Side-chain swaps in a minibinder against a RusA family endodeoxyribonuclease

The binder covers a surface made of aromatic-rich strands, one side of a neighbouring helix and the adjoining loops. That surface belongs to a RusA family crossover junction endodeoxyribonuclease from Helcococcus kunzii, and a 79-residue minibinder meets it mainly with its first and third helices. Every structure and binding verdict here is computed, not measured.

Target sequence: MEDRQKNNIIEFFIPLEDVPTKTAQEQRINCVNNKPIVYKDKELEDIENLFCGHLFSYTPDKPIKGPISLTTKWLFKNNGSHKNGEWKETKPDTTNLIKLFEDCMTKVGFWGDDCQVASNLIQKFWADIPGIYVKIEKL

Starting binder: DDDDDDDFDDEDWAEFAKKNRRIIRKIMSELFDADDDDSEEVFEKILKKLKAKGTPDADRLIKFLKKLYKAYKIIMKKQ

Predicted complex (target, then binder):
Amino acid sequence: MEDRQKNNIIEFFIPLEDVPTKTAQEQRINCVNNKPIVYKDKELEDIENLFCGHLFSYTPDKPIKGPISLTTKWLFKNNGSHKNGEWKETKPDTTNLIKLFEDCMTKVGFWGDDCQVASNLIQKFWADIPGIYVKIEKL
Amino acid sequence: DDDDDDDFDDEDWAEFAKKNRRIIRKIMSELFDADDDDSEEVFEKILKKLKAKGTPDADRLIKFLKKLYKAYKIIMKKQ
Repeated sequence: MEDRQKNNIIEFFIPLEDVPTKTAQEQRINCVNNKPIVYKDKELEDIENLFCGHLFSYTPDKPIKGPISLTTKWLFKNNGSHKNGEWKETKPDTTNLIKLFEDCMTKVGFWGDDCQVASNLIQKFWADIPGIYVKIEKL
Repeated sequence: DDDDDDDFDDEDWAEFAKKNRRIIRKIMSELFDADDDDSEEVFEKILKKLKAKGTPDADRLIKFLKKLYKAYKIIMKKQ
């Protein structure tokens, strides 16, 4: 398996019937004894577990070292209101999607620290086949 | 066909993909490594191999492959 080092690309597609739209921006802040406390929403925990469960199947044998280019294309189920492949211009925000997803990718072992992602392309579409396309390229 | 309701749910797919990591990674590697001109030929080659197996797992992989190829055409055309 010698030539796989020259081809430093991991590409995969996660089929998801329902691509989650809730994001990390929706963390709650409560006050206990007049001090703010940040805690994680149960629904966000469930989404993280779903992402990690799917991502686990595609992790490299060792965490990737060095700078990384990450591309994700988010295909949201088109229920007849939009054309297949149409750019999605409604929530969720791409920056909020990627924050949660990168945290999950770090957790399952794609890399040691998400600061390694030096280039980040995030696209979202309406599509007949919903899911998440992922491309990871070592720079 | 209006029977898409018989598809597996997302958690069930994650478990199937974990069980079948090697063949799923191979399918994706072959399809995504293909040039745009060769992608249909690669898809048909993989489809033939899976049909020849004739197992329930191969039938699920065929359903996955068809979904993957439909998504692939959008993914690669939006460059």

Each mutant is built on the parent, the best design so far, and compared with it. Swaps are always in the binder, while residues with three-letter names are the target's unless marked as the binder's.

The first mutant combines A17K, R25K and F32Y. The alanine grazes the target's Ser57 and Tyr58, the arginine hydrogen-bonds to the backbone of Ser57 and Thr59, and the phenylalanine rests on Glu11, Phe12 and Tyr133. At a first pass, the swaps seem to hurt predicted binding badly. No reliable pose emerges. Lysine may be unable to reproduce arginine's backbone bonds, but any of the three could be responsible.

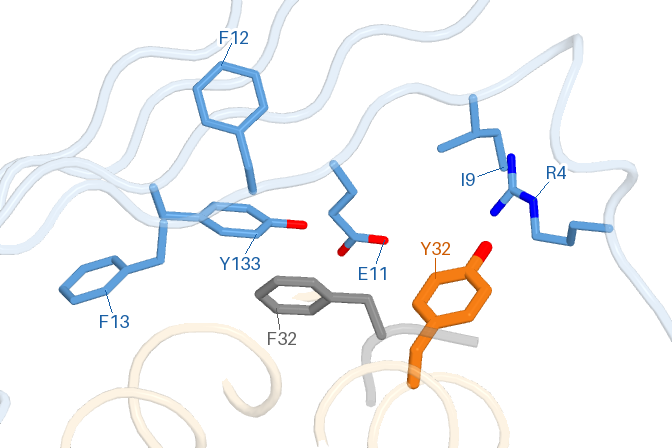
F32Y near the target's Glu11, Phe12, Phe13 and Tyr133, with the old side chain gray, the new one orange and target residues blue. Here and below, any dashes link polar atoms that lie close in one sampled model; a bond that most other predictions lack is treated as absent in the text.

F32Y next comes with D10K and K70A. The aspartate hydrogen-bonds to the backbone of the target's Glu17 and Asp18, and the lysine lies against Ile129. Scored against the parent, binding is predicted to be far worse, again without a dependable pose. One possible cost is that lysine cannot accept hydrogen bonds from backbone amides as aspartate can.

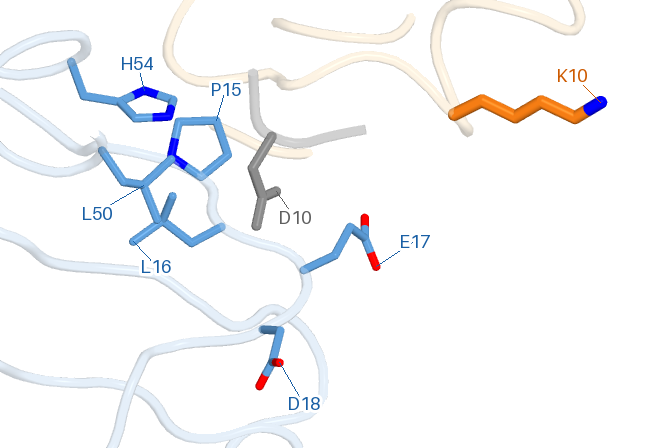
D10K, laid onto the parent's pose, near the target's Leu16, Glu17 and Asp18.

F8Y, D10E and A71V change a phenylalanine that brushes Glu17, the same aspartate, and an alanine set against the target's Phe13 and Ile129. Adding them should make predicted binding much weaker. The binder sits differently, with the valine on Ala127 and the other new residues making no lasting contact. Both the glutamate and the valine may be too large for their sites.

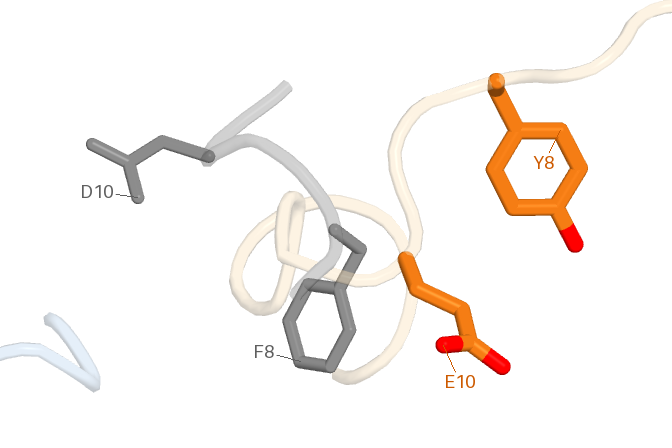
D10E and F8Y, with the old binder laid onto the new pose and no target residue close enough to draw.

F64Y, I75V and K78Y replace a phenylalanine on Pro15, an isoleucine on the target's Phe13 and Tyr133, and a lysine bonded to the Gly85 backbone. With these, the model suggests the binder may well bind far less avidly. Pro15 stays covered, but the valine misses Phe13, and the tyrosine at 78 gives up the Gly85 bond while meeting Trp87 and Phe125. Those losses may outweigh the new aromatic packing.

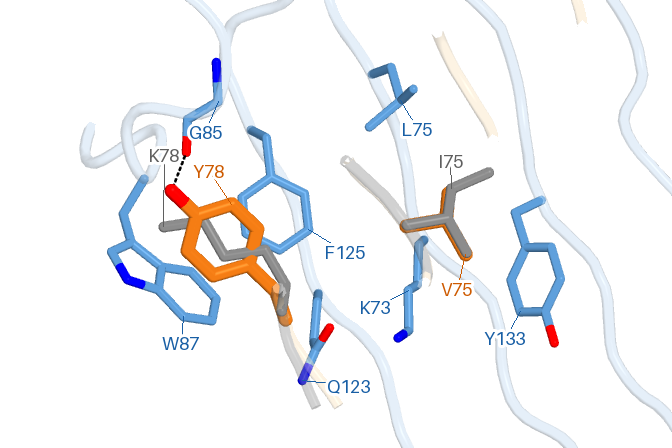
K78Y and I75V near the target's Lys73, Gly85, Trp87, Phe125 and Tyr133.

E11A, F64T and K67T remove a glutamate that skims Leu50, the ring on Pro15 and a lysine salt-bridged to Glu17. Under this mutant, the modelled interaction is strongly disfavoured. The threonine at 64 hardly reaches Pro15 and the salt bridge is gone, so this edge probably loses both nonpolar cover and charge pairing.

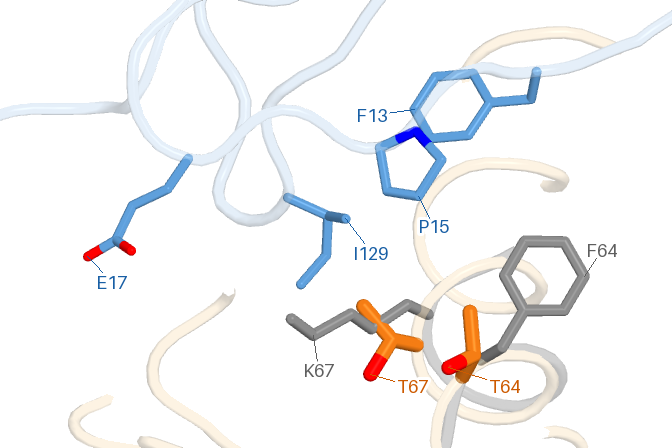
K67T and F64T near the target's Phe13, Pro15, Glu17 and Ile129.

D10P, A17V and K70Y alter the loop-bonding aspartate, the alanine near Ser57 and Tyr58, and the lysine on Ile129. On a quick pass the set seems neutral for predicted binding, and the parent stays. The proline packs on Pro15, Leu16 and Glu17, the valine settles on Ser57 and Tyr58, and the tyrosine's backbone bonds to Asn84. Added packing may offset the missing aspartate bonds, which are evidently not indispensable.

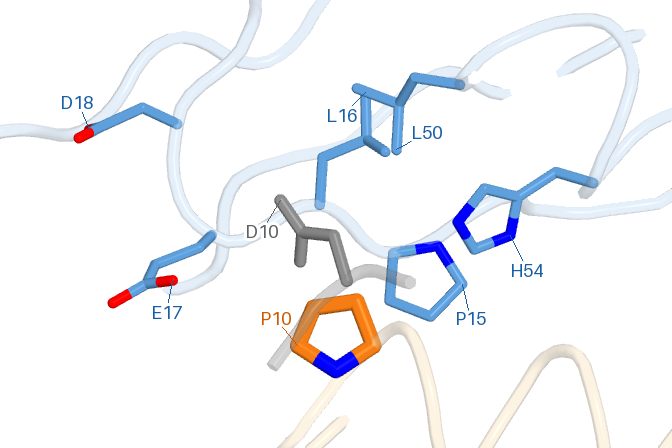
D10P near the target's Pro15, Leu16, Glu17 and Asp18.

R21P, F32L and I75S replace an arginine bonded to the Ser57 backbone and the two hydrophobic residues on Tyr133. Computed binding is judged far worse than the parent's, and no pose can be trusted. Proline probably disturbs the first helix, while leucine and serine offer less nonpolar surface.

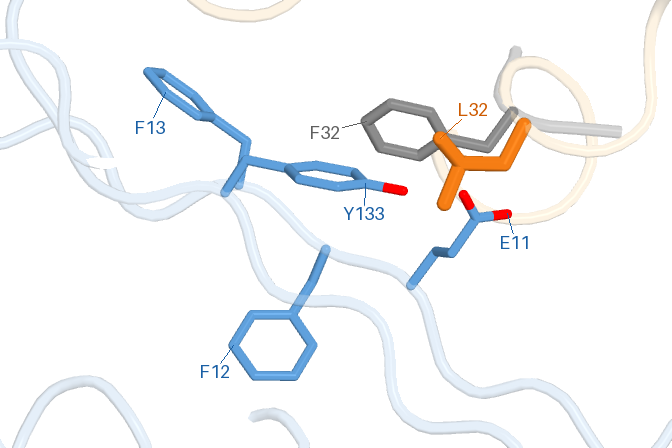
F32L, laid onto the parent's pose, near the target's Glu11, Phe12, Phe13 and Tyr133.

F32Y, F64W and K70F put bulkier side chains where the parent touches Phe12, Pro15 and Ile129, respectively. Adding them is expected to weaken binding greatly. The model finds no convincing placement, so crowding is only a guess.

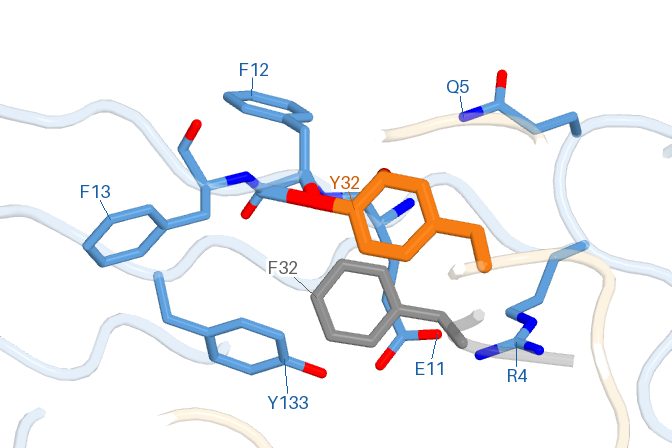
F32Y near the target's Glu11, Phe12, Phe13 and Tyr133.

R21T, R25S and F32K remove both arginines that bond to the Ser57 backbone, along with the ring on Phe12. With them, the binder may well hold on far less avidly, by prediction. The pose is uncertain. Short hydroxyl side chains probably cannot span the arginines' distance, and lysine brings charge to a largely aromatic patch.

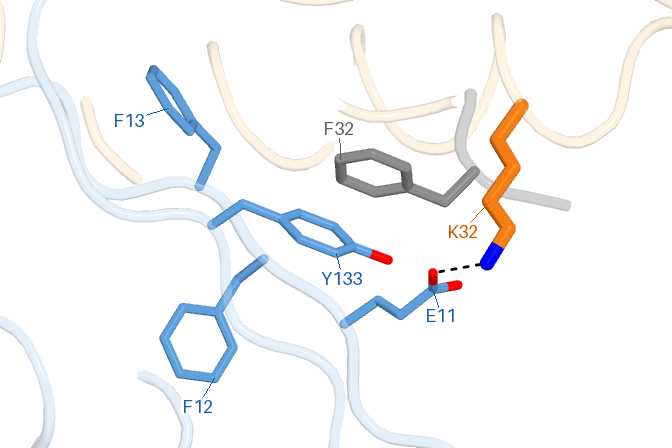
F32K near the target's Glu11, Phe12, Phe13 and Tyr133.

R21P returns with M28L and D35A. The methionine lies across the target's Phe12, Phe13 and Tyr58, and the aspartate has no regular partner. Interaction is predicted to be heavily disfavoured. The pose shifts, the proline loses the Ser57 bond, the leucine keeps only Phe13, and the binder's Asp10 leaves its loop. A distorted first helix is a plausible cause.

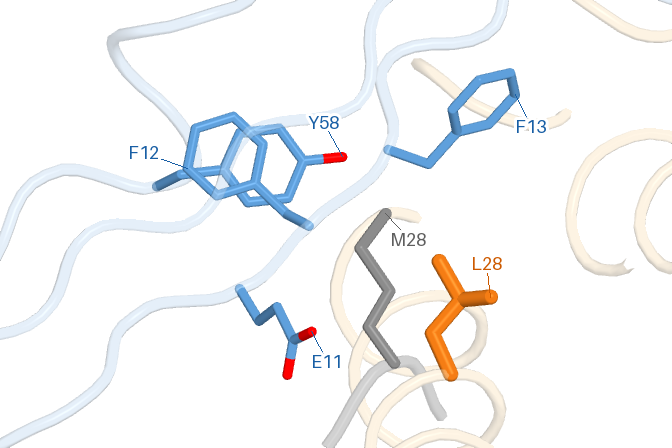
M28L near the target's Phe12, Phe13 and Tyr58.

M28I, F32Y and F64V change that methionine and the rings on Phe12 and Pro15. At a glance, they seem very harmful to modelled binding, and no credible pose results. Every mutant so far with F32Y behaves this way, which casts suspicion on the added hydroxyl, though the swap is never tested alone.

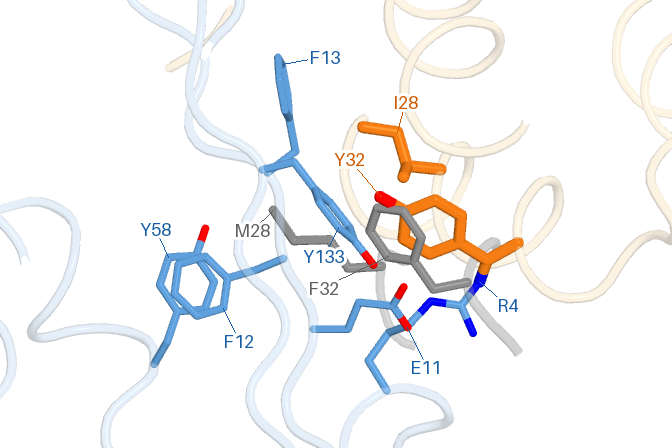
F32Y and M28I near the target's Glu11, Phe12, Tyr58 and Tyr133.

W13F, I74L and Q79R replace a tryptophan on Pro15 and His54, an isoleucine on Asn84 and Gly85, and a glutamine just touching Lys73. Set against the parent, predicted binding is judged better, and this mutant becomes the parent. The phenylalanine keeps both partners, the arginine grazes Gln123, and the leucine additionally reaches the target's Leu75 and Ala127. That wider nonpolar contact is a likely contributor, though not isolated.

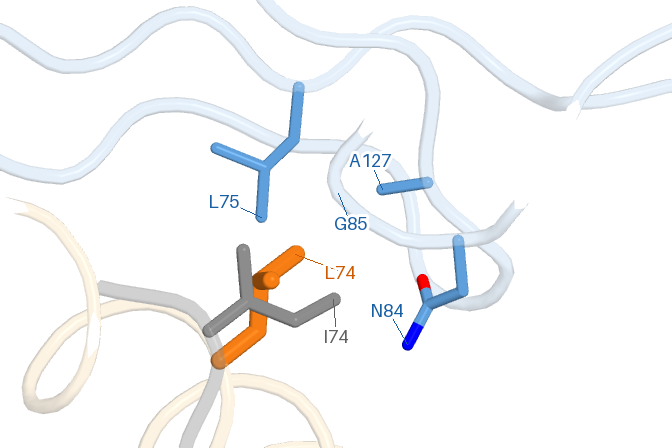
I74L near the target's Leu75, Asn84, Gly85 and Ala127.

D7P, K18W and R25A change an aspartate with no stable contact, a lysine on Phe56 and the arginine bonded to Ser57 and Thr59. Adding them should leave computed binding much weaker. The binder slides, the tryptophan lands on Gly53 and His54, and the alanine touches only Tyr58. Losing the arginine's bonds may free the helix to move.

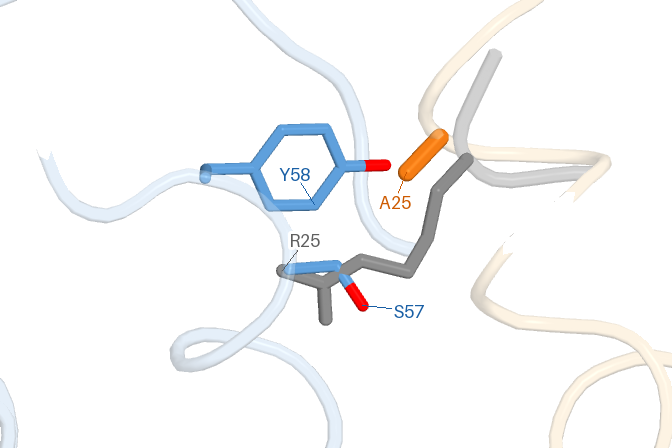
R25A near the target's Ser57 and Tyr58, with the old binder laid onto the new pose.

M28V, L74W and M76R replace the methionine on the aromatic patch, the new leucine on Leu75 and Ala127, and a methionine with no settled contact. With these, the binder may well bind more avidly, the model indicates, and all three are carried into the new parent. The valine retains Phe12 and Tyr58, and the tryptophan keeps the leucine's partners. The arginine forms a salt bridge with the target's Glu11 and packs on Tyr133. The new charge pair and the broader ring could both contribute.

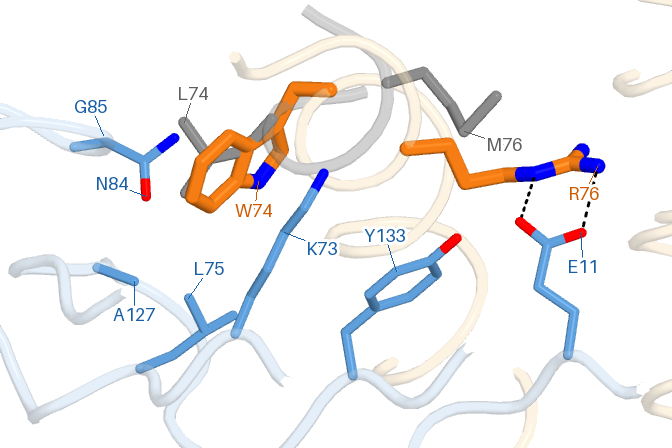
L74W and M76R near the target's Glu11, Leu75, Asn84, Ala127 and Tyr133.

K18N, K78S and R79M replace a lysine on Gly53 and Phe56, a lysine that bonds to Gly85 and lies on Trp87 and Phe125, and an arginine whose backbone bonds to Gln123. Under this mutant, binding is expected to be sharply disfavoured. The asparagine bonds to Gly53 and Ser57, but the serine and methionine only skim Lys73. The binder's tail appears to lose its hold.

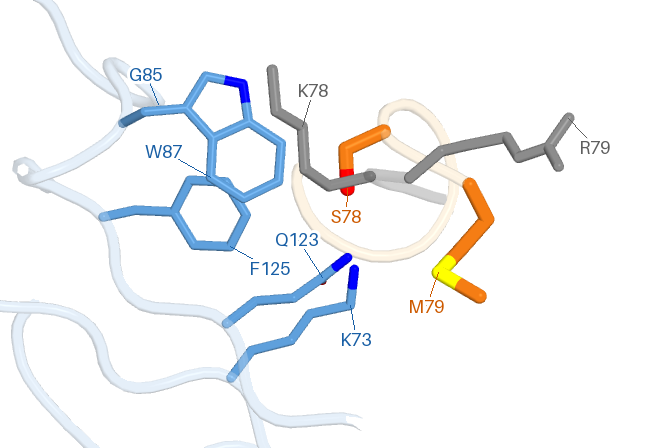
K78S and R79M near the target's Lys73, Gly85, Trp87, Gln123 and Phe125.

A14I, A71G and Y72F alter an alanine on Leu50, the alanine on the target's Phe13 and Ile129, and a tyrosine with no persistent contact. On a quick pass they seem to hurt predicted binding, though more moderately. The isoleucine meets Gly53 instead, the glycine scarcely touches its partners, and the phenylalanine finds none. The binder's Asp10 also loses contacts with its loop. Glycine may leave a gap and loosen the helix.

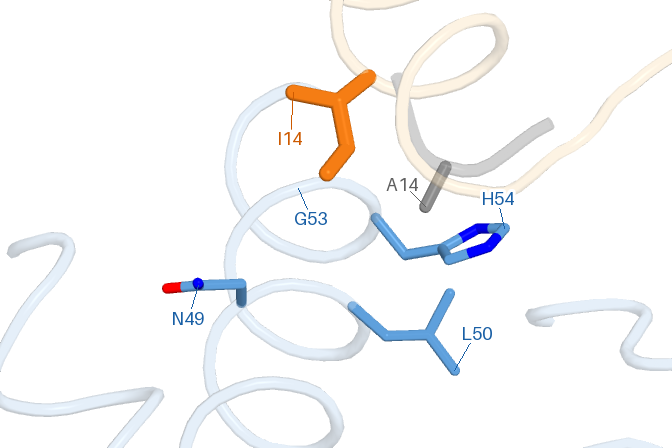
A14I near the target's Leu50, Gly53 and His54.

A14I is then joined by F64Q and I75S, which replace the ring on Pro15 and an isoleucine now packed on the target's Lys73, Leu75, Phe125 and Tyr133. Modelled binding is judged far worse than the parent's. The isoleucine at 14 touches Leu50, Gly53 and His54, but the glutamine leaves Pro15, and the serine, though touching Phe13 and Tyr133, misses Leu75 and Phe125. Polar side chains seem poorly suited to these hydrophobic sites.

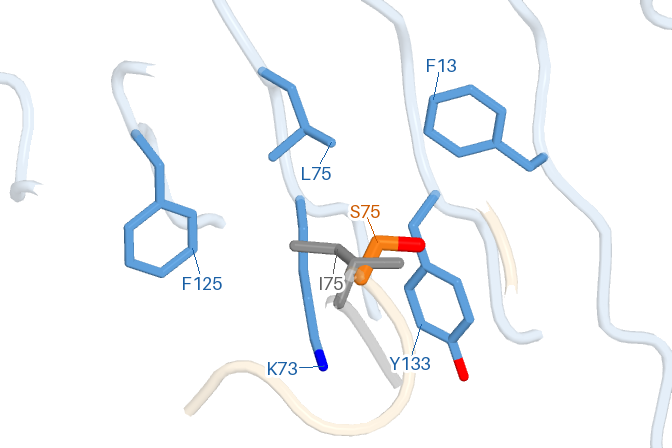
I75S near the target's Phe13, Leu75, Phe125 and Tyr133.

F13W, F32L and Y72F change the ring on His54, the ring on Phe12 and Tyr133, and the unengaged tyrosine. Adding them should weaken predicted binding considerably. The pose shifts, the tryptophan moves toward Ile129 and Pro130, the leucine loses Tyr133, and the phenylalanine at 72 meets the target's Phe13. Since the starting design accommodates tryptophan at 13, the smaller side chain at 32 is the likelier cause.

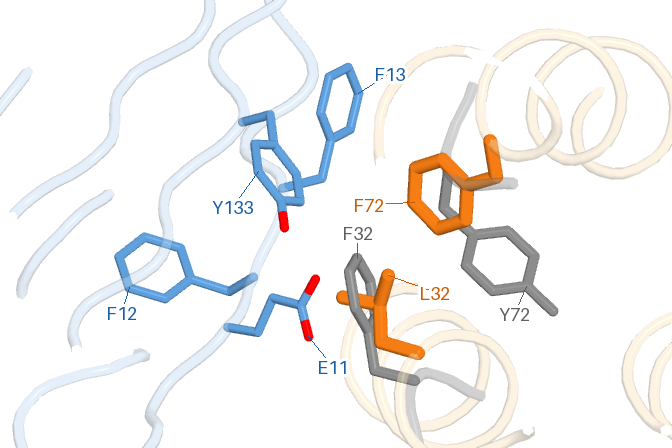
F32L and Y72F near the target's Glu11, Phe12, Phe13 and Tyr133.

K67I, A71G and I75S replace the lysine paired with Glu17, the alanine on Ile129 and the isoleucine on Phe125 and Tyr133. With them, the prediction is that the binder may well bind far less avidly. The salt bridge disappears, the glycine barely reaches the target, and the serine keeps only Tyr133 and a backbone bond to Lys73. The third helix probably loses too much of its contact face.

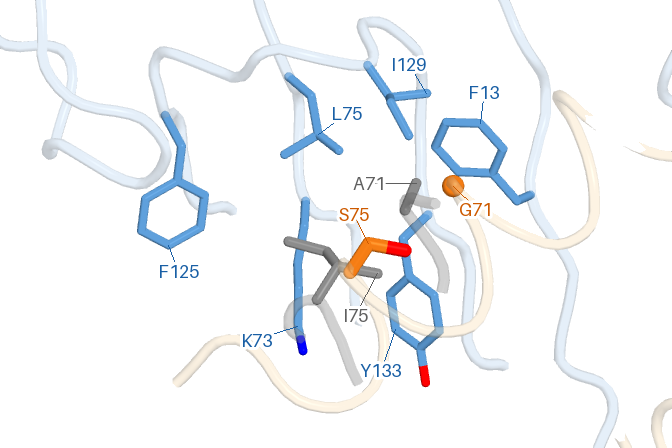
I75S and A71G near the target's Phe13, Phe125, Ile129 and Tyr133.

The best design overall carries W13F, M28V, I74W, M76R and Q79R. It is predicted to bind far better than the start, with a confidently modelled interface.

Final binder: DDDDDDDFDDEDFAEFAKKNRRIIRKIVSELFDADDDDSEEVFEKILKKLKAKGTPDADRLIKFLKKLYKAYKWIRKKR

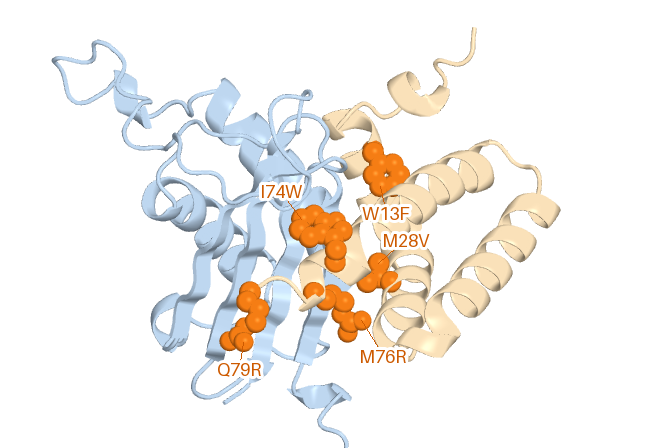
The final complex, with the target pale blue, the binder pale orange and side chains that differ from the start as orange spheres.

Because the swaps come in groups, preferences at single positions are inferences. The predictions favour a hydrophobic centre, with the binder's Phe32 on the target's Phe12 and Tyr133, its Phe64 on Pro15, its Ala71 on Phe13 and Ile129, and its Ile75 on Leu75, Phe125 and Tyr133. They also favour a large nonpolar side chain at 74 that reaches Leu75 and Ala127. Valine suffices at 28, and phenylalanine at 13.

Around that centre, the predictions favour long basic side chains: the binder's Lys67 and Arg76 paired with the target's Glu17 and Glu11, its Arg21 and Arg25 along the stretch from Phe56 to Thr59, and its Lys78 by Gly85 and Trp87. Position 10 suits aspartate, with proline tolerated in one combination. The changes to avoid, on these predictions, are replacing the phenylalanine at 32, putting small or polar residues at 64 or 75, introducing proline at 21 or glycine at 71, and shortening the basic side chains at the rim.